The target is a conserved conjugative plasmid protein from the archaeon Sulfolobus acidocaldarius. The site of interest lies on its helices, and the binder is an antibody Fv.

Target sequence: MELSEVEQRILKALLKKDKMTARELVDASHSSTSVLNPSLEHLIKLGLVNEEREHSFPRRRFVILTESGKEVAQLLVEIERIVEMKKASKSLSSS

Starting design: VH: EVQLVESGGGLVQPGGSLRLSCAASGFSFKYYQMNWVRQAPGKGLEWVGFIRSKIRGETTEYSTSVKGRFTISRDNSKNTLYLQMNSLRAEDTAVYYCARSLGIFGLDFWGQGTLVTVSS VL: DIQMTQSPSSLSASVGDRVTITCRASSSVKYLHWYQQKPGKAPKLLIYDASSLQSGVPSRFSGSGSGTDYTLTISSLQPEDFATYYCQQDTSTPYTFGQGTKLEIK

The site comprises target Lys12, Leu15 and Lys16, together with helical residues from Glu67 to Leu92. Binder residues are marked VH or VL and numbered sequentially along each chain; unmarked residues belong to the target. All structures and effects are computed rather than measured, resting on how a predictive model rates the interface. The starting design, which the model cannot place reliably on the target, is the first running best.

## Mutant 1: VH 31 and VL 31

With aspartate in place of VH Tyr31 and leucine in place of VL Tyr31, the design ranks about the same. The aspartate, in CDR-H1, rests against Gln74, and the leucine, in CDR-L1, against Arg81 and Met85. These contacts bring no clear advantage, and neither change is kept.

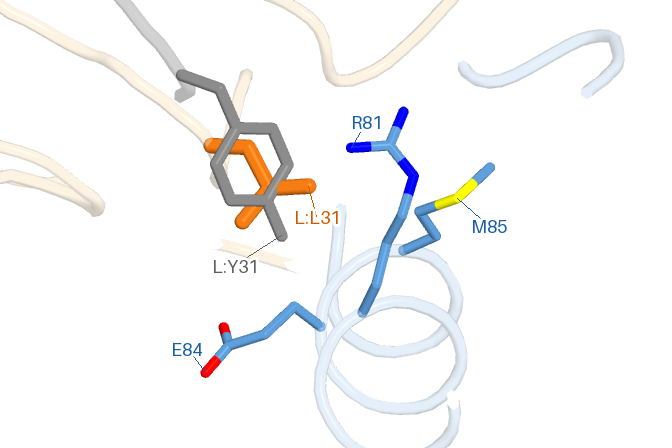
Leucine in place of VL Tyr31 near Arg81, Glu84 and Met85, with the old side chain gray, the new one orange and target residues blue. These views use one predicted model apiece and draw its polar contacts as dashes; the text follows the consensus of the predictions, so the two can differ.

## Mutant 2: VH 32, VH 102 and VL 30

Tryptophan in place of VH Tyr32, phenylalanine in place of VH Leu102 and methionine in place of VL Lys30 are predicted to diminish binding. Larger rings and added hydrophobic surface yield no settled pose, so no contacts explain the loss.

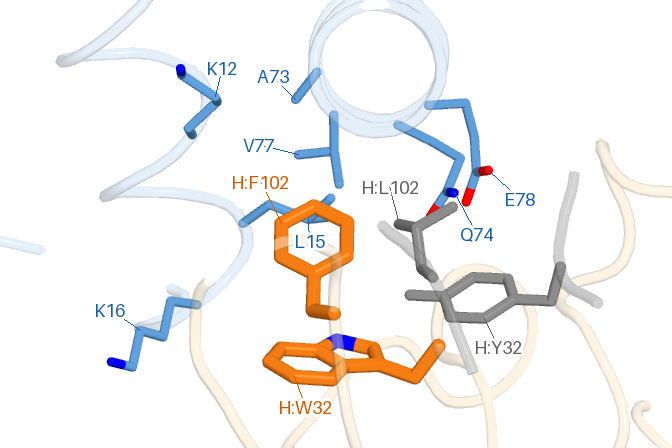
Phenylalanine at VH 102 and tryptophan at VH 32, with Leu15, Gln74 and Val77.

## Mutant 3: VH 28, VL 52 and VL 90

This mutant carries asparagine in place of both VH Ser28 and VL Ser52, and glycine in place of VL Asp90. It ranks lower. The changes lengthen two polar side chains and remove a CDR-L3 charge, but the binder's placement remains too uncertain to interpret.

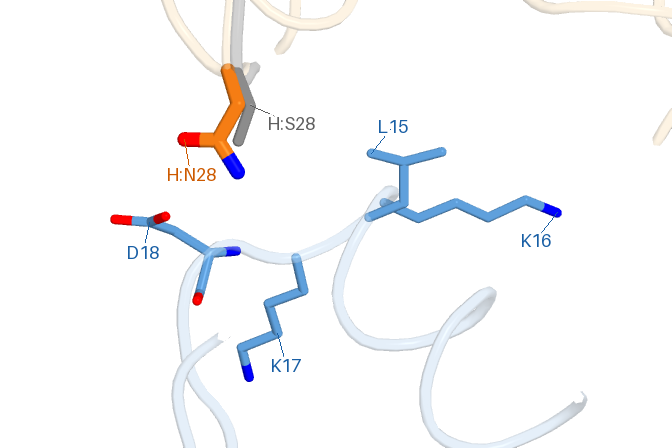
Asparagine at VH 28 with Leu15 to Asp18, the old binder overlaid on the new pose.

## Mutant 4: VH 28, VH 31 and VL 31

With alanine in place of VH Ser28, methionine in place of VH Tyr31 and valine in place of VL Tyr31, predicted binding is weaker. Three hydroxyl-bearing side chains become nonpolar, and no dependable interface emerges.

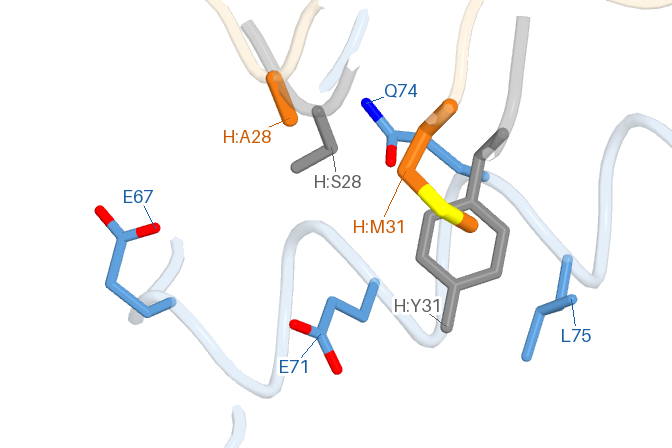
Methionine at VH 31 and alanine at VH 28, with Glu67, Glu71, Gln74 and Leu75.

## Mutant 5: VH 103, VL 28 and VL 30

Isoleucine in place of VH Gly103, glycine in place of VL Ser28 and alanine in place of VL Lys30 give a design that ranks worse. CDR-H3 gains a branched side chain while CDR-L1 is trimmed. Without a reliable pose, the cause is unresolved.

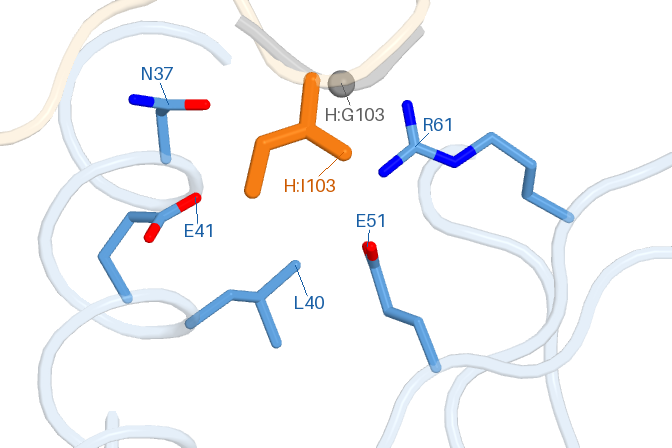
Isoleucine at VH 103 with Asn37, Leu40 and Glu41, the old binder overlaid on the new pose.

## Mutant 6: VH 56, VH 102 and VH 103

Aspartate in place of VH Arg56, histidine in place of VH Leu102 and lysine in place of VH Gly103 are predicted to diminish binding. They reverse a CDR-H2 charge and make CDR-H3 more polar, but their target partners cannot be identified.

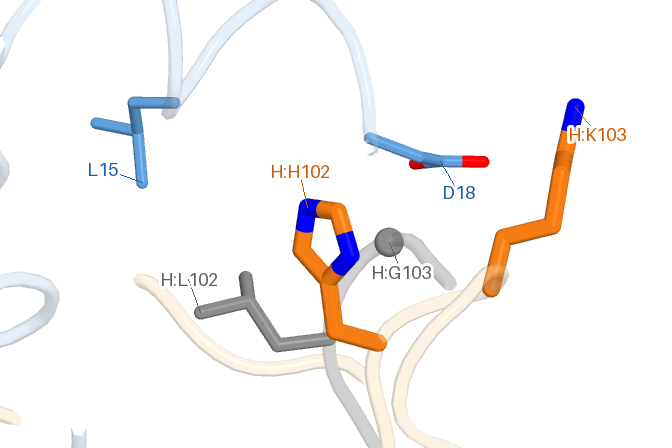
Histidine at VH 102 and lysine at VH 103 with Leu15 and Asp18, the old binder overlaid on the new pose.

## Mutant 7: VH 28, VL 30 and VL 91

With asparagine in place of VH Ser28 and aspartate in place of both VL Lys30 and VL Thr91, the design ranks lower. The more acidic VL loops find no well-defined position on the target. The starting design is still the running best.

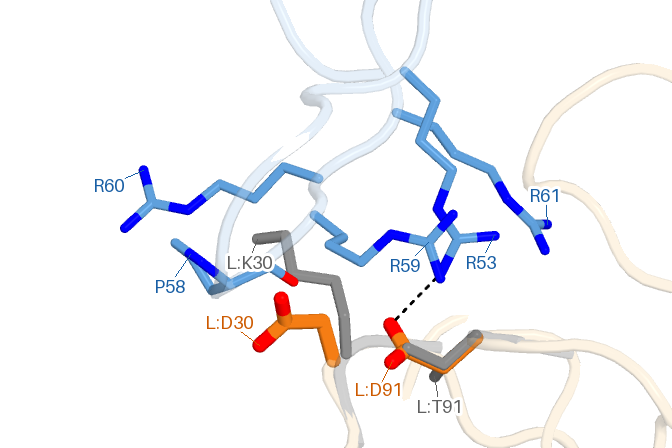
Aspartates at VL 91 and VL 30 with Arg53 and Arg59 to Arg61, the old binder overlaid on the new pose.

## Mutant 8: VH 56, VH 103 and VL 91

With asparagine in place of VH Arg56, valine in place of VH Gly103 and isoleucine in place of VL Thr91, predicted binding is far stronger. All three changes are carried forward.

The binder now has a defined pose. VH Val103 in CDR-H3 sits against Val77 and Arg81. VL Ile91 in CDR-L3 lies against Glu84 and Met85, and its backbone hydrogen-bonds to Arg81. VH Asn56 only grazes Gln74, Leu75 and Glu78. The two branched side chains plausibly suit a helix face where Val77, Met85 and the aliphatic stem of Arg81 offer nonpolar surface. No change is isolated, however, and mutant 5 shows that a branched residue at VH 103 does not guarantee a gain.

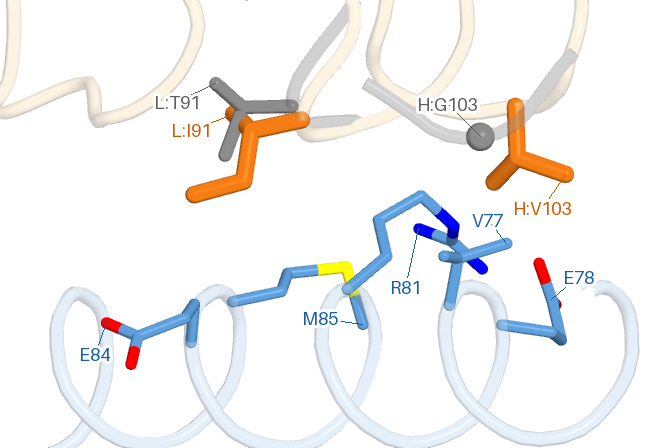
Isoleucine at VL 91 and valine at VH 103 with Val77, Arg81, Glu84 and Met85, the old binder overlaid on the new pose.

## Mutant 9: VH 104, VL 30 and VL 48

Glutamate in place of VH Ile104, phenylalanine in place of VL Lys30 and serine in place of VL Tyr48 make the design rank far worse. In the running best, VH Ile104 covers Val77 and Arg81, VL Lys30 lies along Glu84, and the framework residue VL Tyr48 leans on Lys16. The mutant alters all three and loses its defined pose. A carboxylate beside nonpolar Val77 is one likely cost.

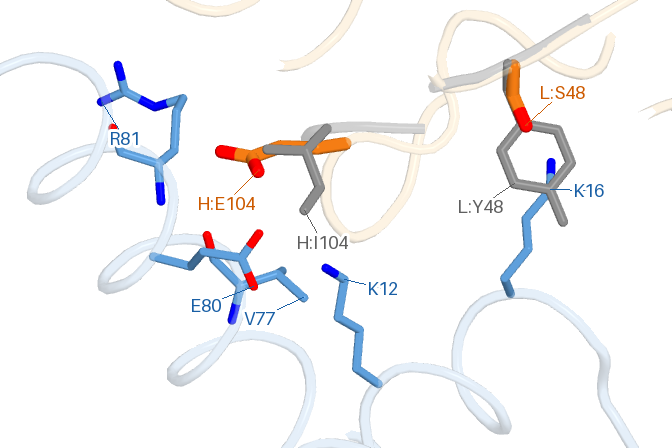
Glutamate at VH 104 and serine at VL 48 with Lys16, Val77 and Arg81, the mutant overlaid on the earlier pose.

## Mutant 10: VH 28, VH 52 and VH 104

With glutamate in place of both VH Ser28 and VH Ile104, and phenylalanine in place of VH Arg52, predicted binding is far weaker. Beforehand, VH Ser28 just reaches Lys70, and VH Arg52 sits near the similarly positive Arg81. Removing that repulsion might be expected to help, yet the pose becomes uncertain. VH Glu104 is shared with mutant 9, which suggests, without proving, that this position needs a hydrophobic side chain.

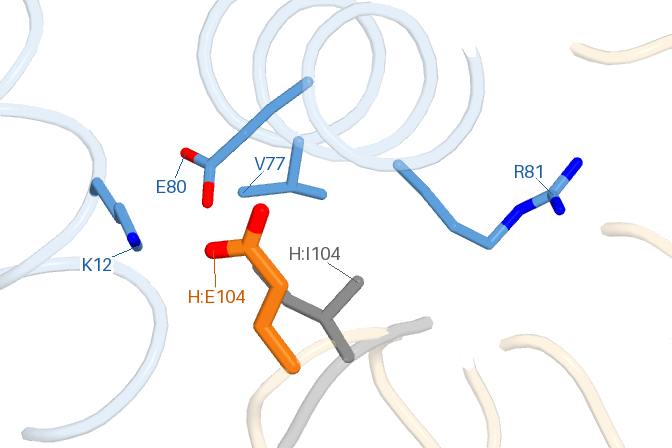
Glutamate at VH 104 with Val77, Glu80 and Arg81, the mutant overlaid on the earlier pose.

## Mutant 11: VH 32 and VH 105

Phenylalanine in place of VH Tyr32 and tryptophan in place of VH Phe105 are predicted to diminish binding. VH 32, previously without a steady partner, now brushes Leu15. The tryptophan keeps the contacts with Lys12 and Lys16 and adds Val77. Elsewhere, VH Ser28 gains a hydrogen bond to Lys70 and VH Ile104 reaches Glu80, while VL Ser92 leaves Met85. These mostly added contacts do not explain the decline, and mutant 8 remains the running best.

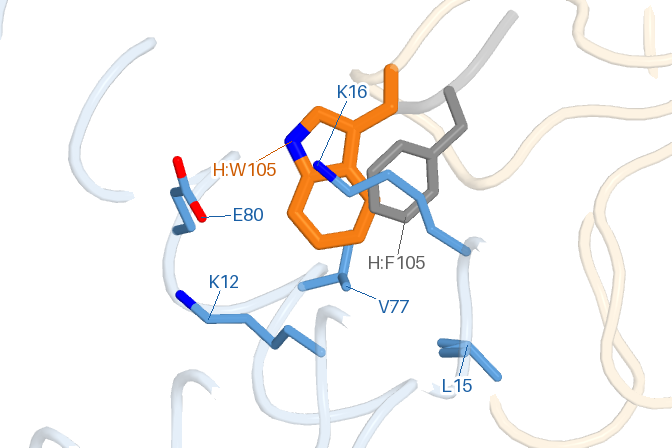
Tryptophan at VH 105 with Lys12, Lys16 and Val77.

## Mutant 12: VH 31 and VL 27

Phenylalanine in place of VH Tyr31 and glutamine in place of VL Ser27 are predicted to boost binding, and both are kept. The ring loses its hydrogen bond to Glu67 but stays against Glu67 and Lys70, while the residue's backbone hydrogen-bonds to Gln74. VH Lys30 gains a salt bridge with Glu67, so removing the hydroxyl may free that carboxylate for a charged partner. VL 27 contacts Leu92 before and after, and its share of the gain is unknown.

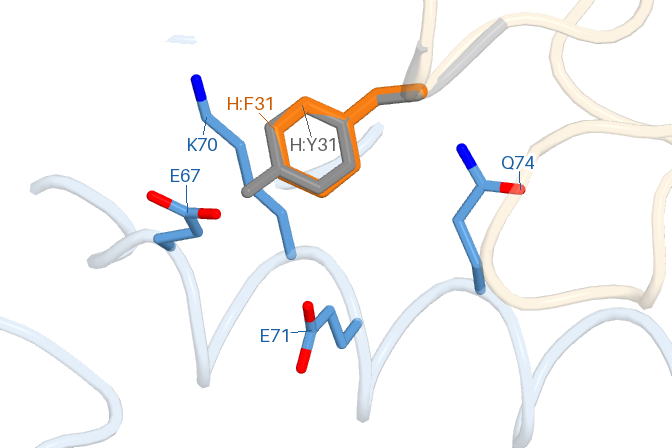
Phenylalanine at VH 31 with Glu67, Lys70, Glu71 and Gln74.

## Mutant 13: VH 28, VH 31 and VL 31

With asparagine in place of VH Ser28, tyrosine in place of VH Phe31 and serine in place of VL Tyr31, the design ranks far lower. It can no longer be placed reliably. VH Ser28 has no steady contact to lose, and mutant 8 holds its pose with VH Tyr31, so suspicion falls on VL 31. The tyrosine there hydrogen-bonds to Glu80 and spreads across Glu80, Arg81 and Glu84, a span that serine is too short to match.

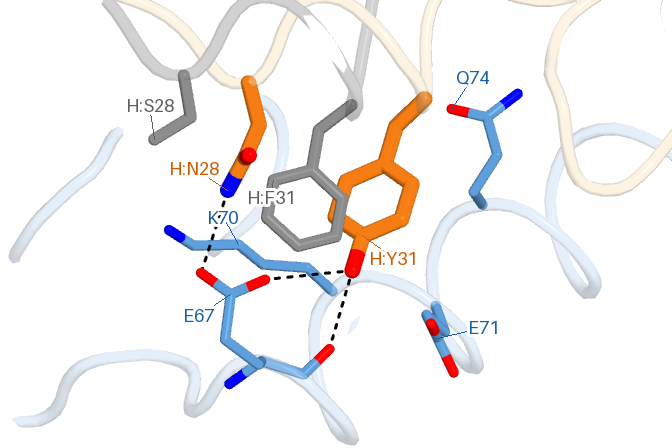
Tyrosine at VH 31 and asparagine at VH 28, with Glu67, Lys70 and Gln74.

## Mutant 14: VH 33 and VH 56

Glutamate in place of VH Gln33 and arginine in place of VH Asn56 leave predicted binding weaker. The arginine turns a glancing contact into a salt bridge with Glu78, but VH 33, previously without a steady partner, brings a negative charge near that same residue. The salt bridge from VH Asp108 to Lys16 and the contact of VL Gln27 with Leu92 also disappear. Repulsion and these losses may outweigh the new pairing.

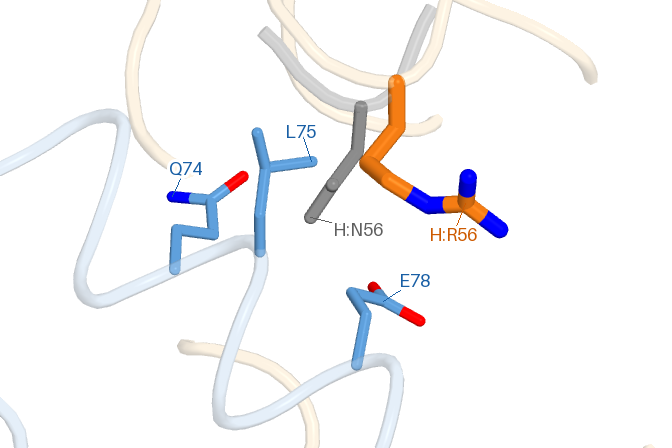
Arginine at VH 56 with Gln74, Leu75 and Glu78.

## Mutant 15: VH 52, VL 28 and VL 48

This mutant has glutamine in place of VH Arg52, glycine in place of VL Ser28 and aspartate in place of VL Tyr48. It ranks far worse than mutant 12, the running best. The glutamine removes the like charge near Arg81, and VL 28 still skims Ala88. The aspartate trades aromatic packing on Lys16 for a salt bridge. Although Lys16 also gains a hydrogen bond from VL Ser52, it loses its links to VH Asp108 and VL Gln54, and VL Tyr31 leaves Arg81. Together with mutant 9, this suggests that the VL Tyr48 ring helps organize the interface around Lys16.

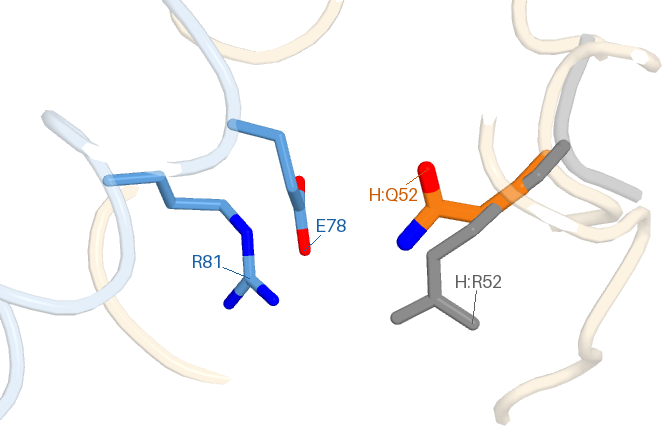
Glutamine at VH 52 with Glu78 and Arg81.

## Mutant 16: VH 28, VL 54 and VL 92

With aspartate in place of VH Ser28, glutamate in place of VL Gln54 and methionine in place of VL Ser92, the design ranks higher and becomes the running best. In CDR-L2, the hydrogen bond from VL 54 to Lys16 becomes a salt bridge, this time with VL Tyr48 retained. VL 92 still meets Met85, now with a longer, nonpolar side chain. Either change could drive the gain. VH Asp28 lies near the like-charged Glu67 and may simply be tolerated.

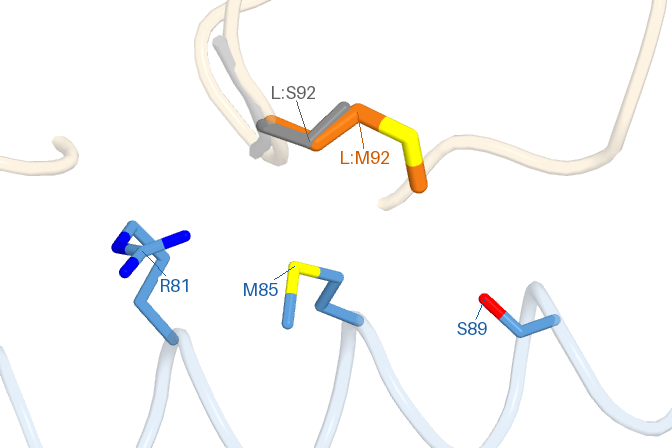
Methionine at VL 92 with Arg81, Met85 and Ser89.

## Mutant 17: VL 28 and VL 90

Arginine in place of VL Ser28 and leucine in place of VL Asp90 leave predicted binding essentially unchanged, and neither is kept. Both positions remain marginal: VL 28 skims Ala88 and now Ser91, while VL 90 still only grazes Arg81. VL Lys30 gains a salt bridge with Glu84, VH Asp28 is no longer close to Glu67, and VH Val103 exchanges Arg81 for Glu78, with no evident net benefit.

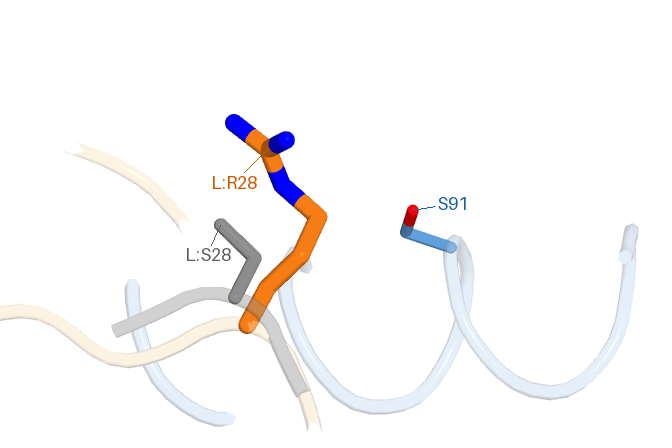
Arginine at VL 28 with target Ser91.

## The overall best design

Mutant 16 is the best design, ranking far higher than the start and having a confidently predicted interface. It carries VH Asp28, VH Phe31, VH Asn56 and VH Val103, with VL Gln27, VL Glu54, VL Ile91 and VL Met92.

Final design: VH: EVQLVESGGGLVQPGGSLRLSCAASGFDFKFYQMNWVRQAPGKGLEWVGFIRSKINGETTEYSTSVKGRFTISRDNSKNTLYLQMNSLRAEDTAVYYCARSLVIFGLDFWGQGTLVTVSS VL: DIQMTQSPSSLSASVGDRVTITCRASQSVKYLHWYQQKPGKAPKLLIYDASSLESGVPSRFSGSGSGTDYTLTISSLQPEDFATYYCQQDIMTPYTFGQGTKLEIK

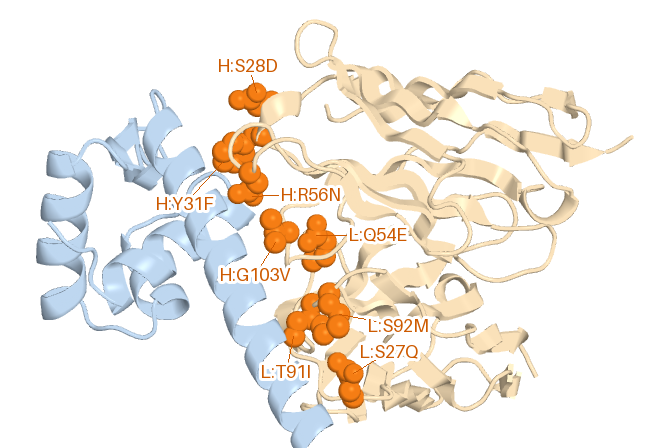
The final complex, with the target pale blue, the binder pale orange and side chains that differ from the start as orange spheres.

The predictions favor hydrophobic side chains along the target's helix face: VH Val103 and VH Ile104 over Val77 and Arg81, and VL Ile91 and VL Met92 at Met85. Aromatic rings flank them, VL Tyr31 at Glu80 and VH Phe31 at Lys70, Glu71 and Gln74. On the neighboring patch, VH Leu102 covers Leu15, while VH Phe105 and VL Tyr48 lie against Lys16. Complementary charges complete the interface, with VH Asp108 and VL Glu54 at Lys16 and VH Lys30 at Glu67.

Because every mutant combines changes, preferences at single positions remain inferences. The predictions disfavor an acid at VH 104, small polar replacements for VL Tyr31 or VL Tyr48, and a negative charge at VH 33 beside Glu78. They favor new salt bridges where the surrounding packing and existing charge pairs are preserved.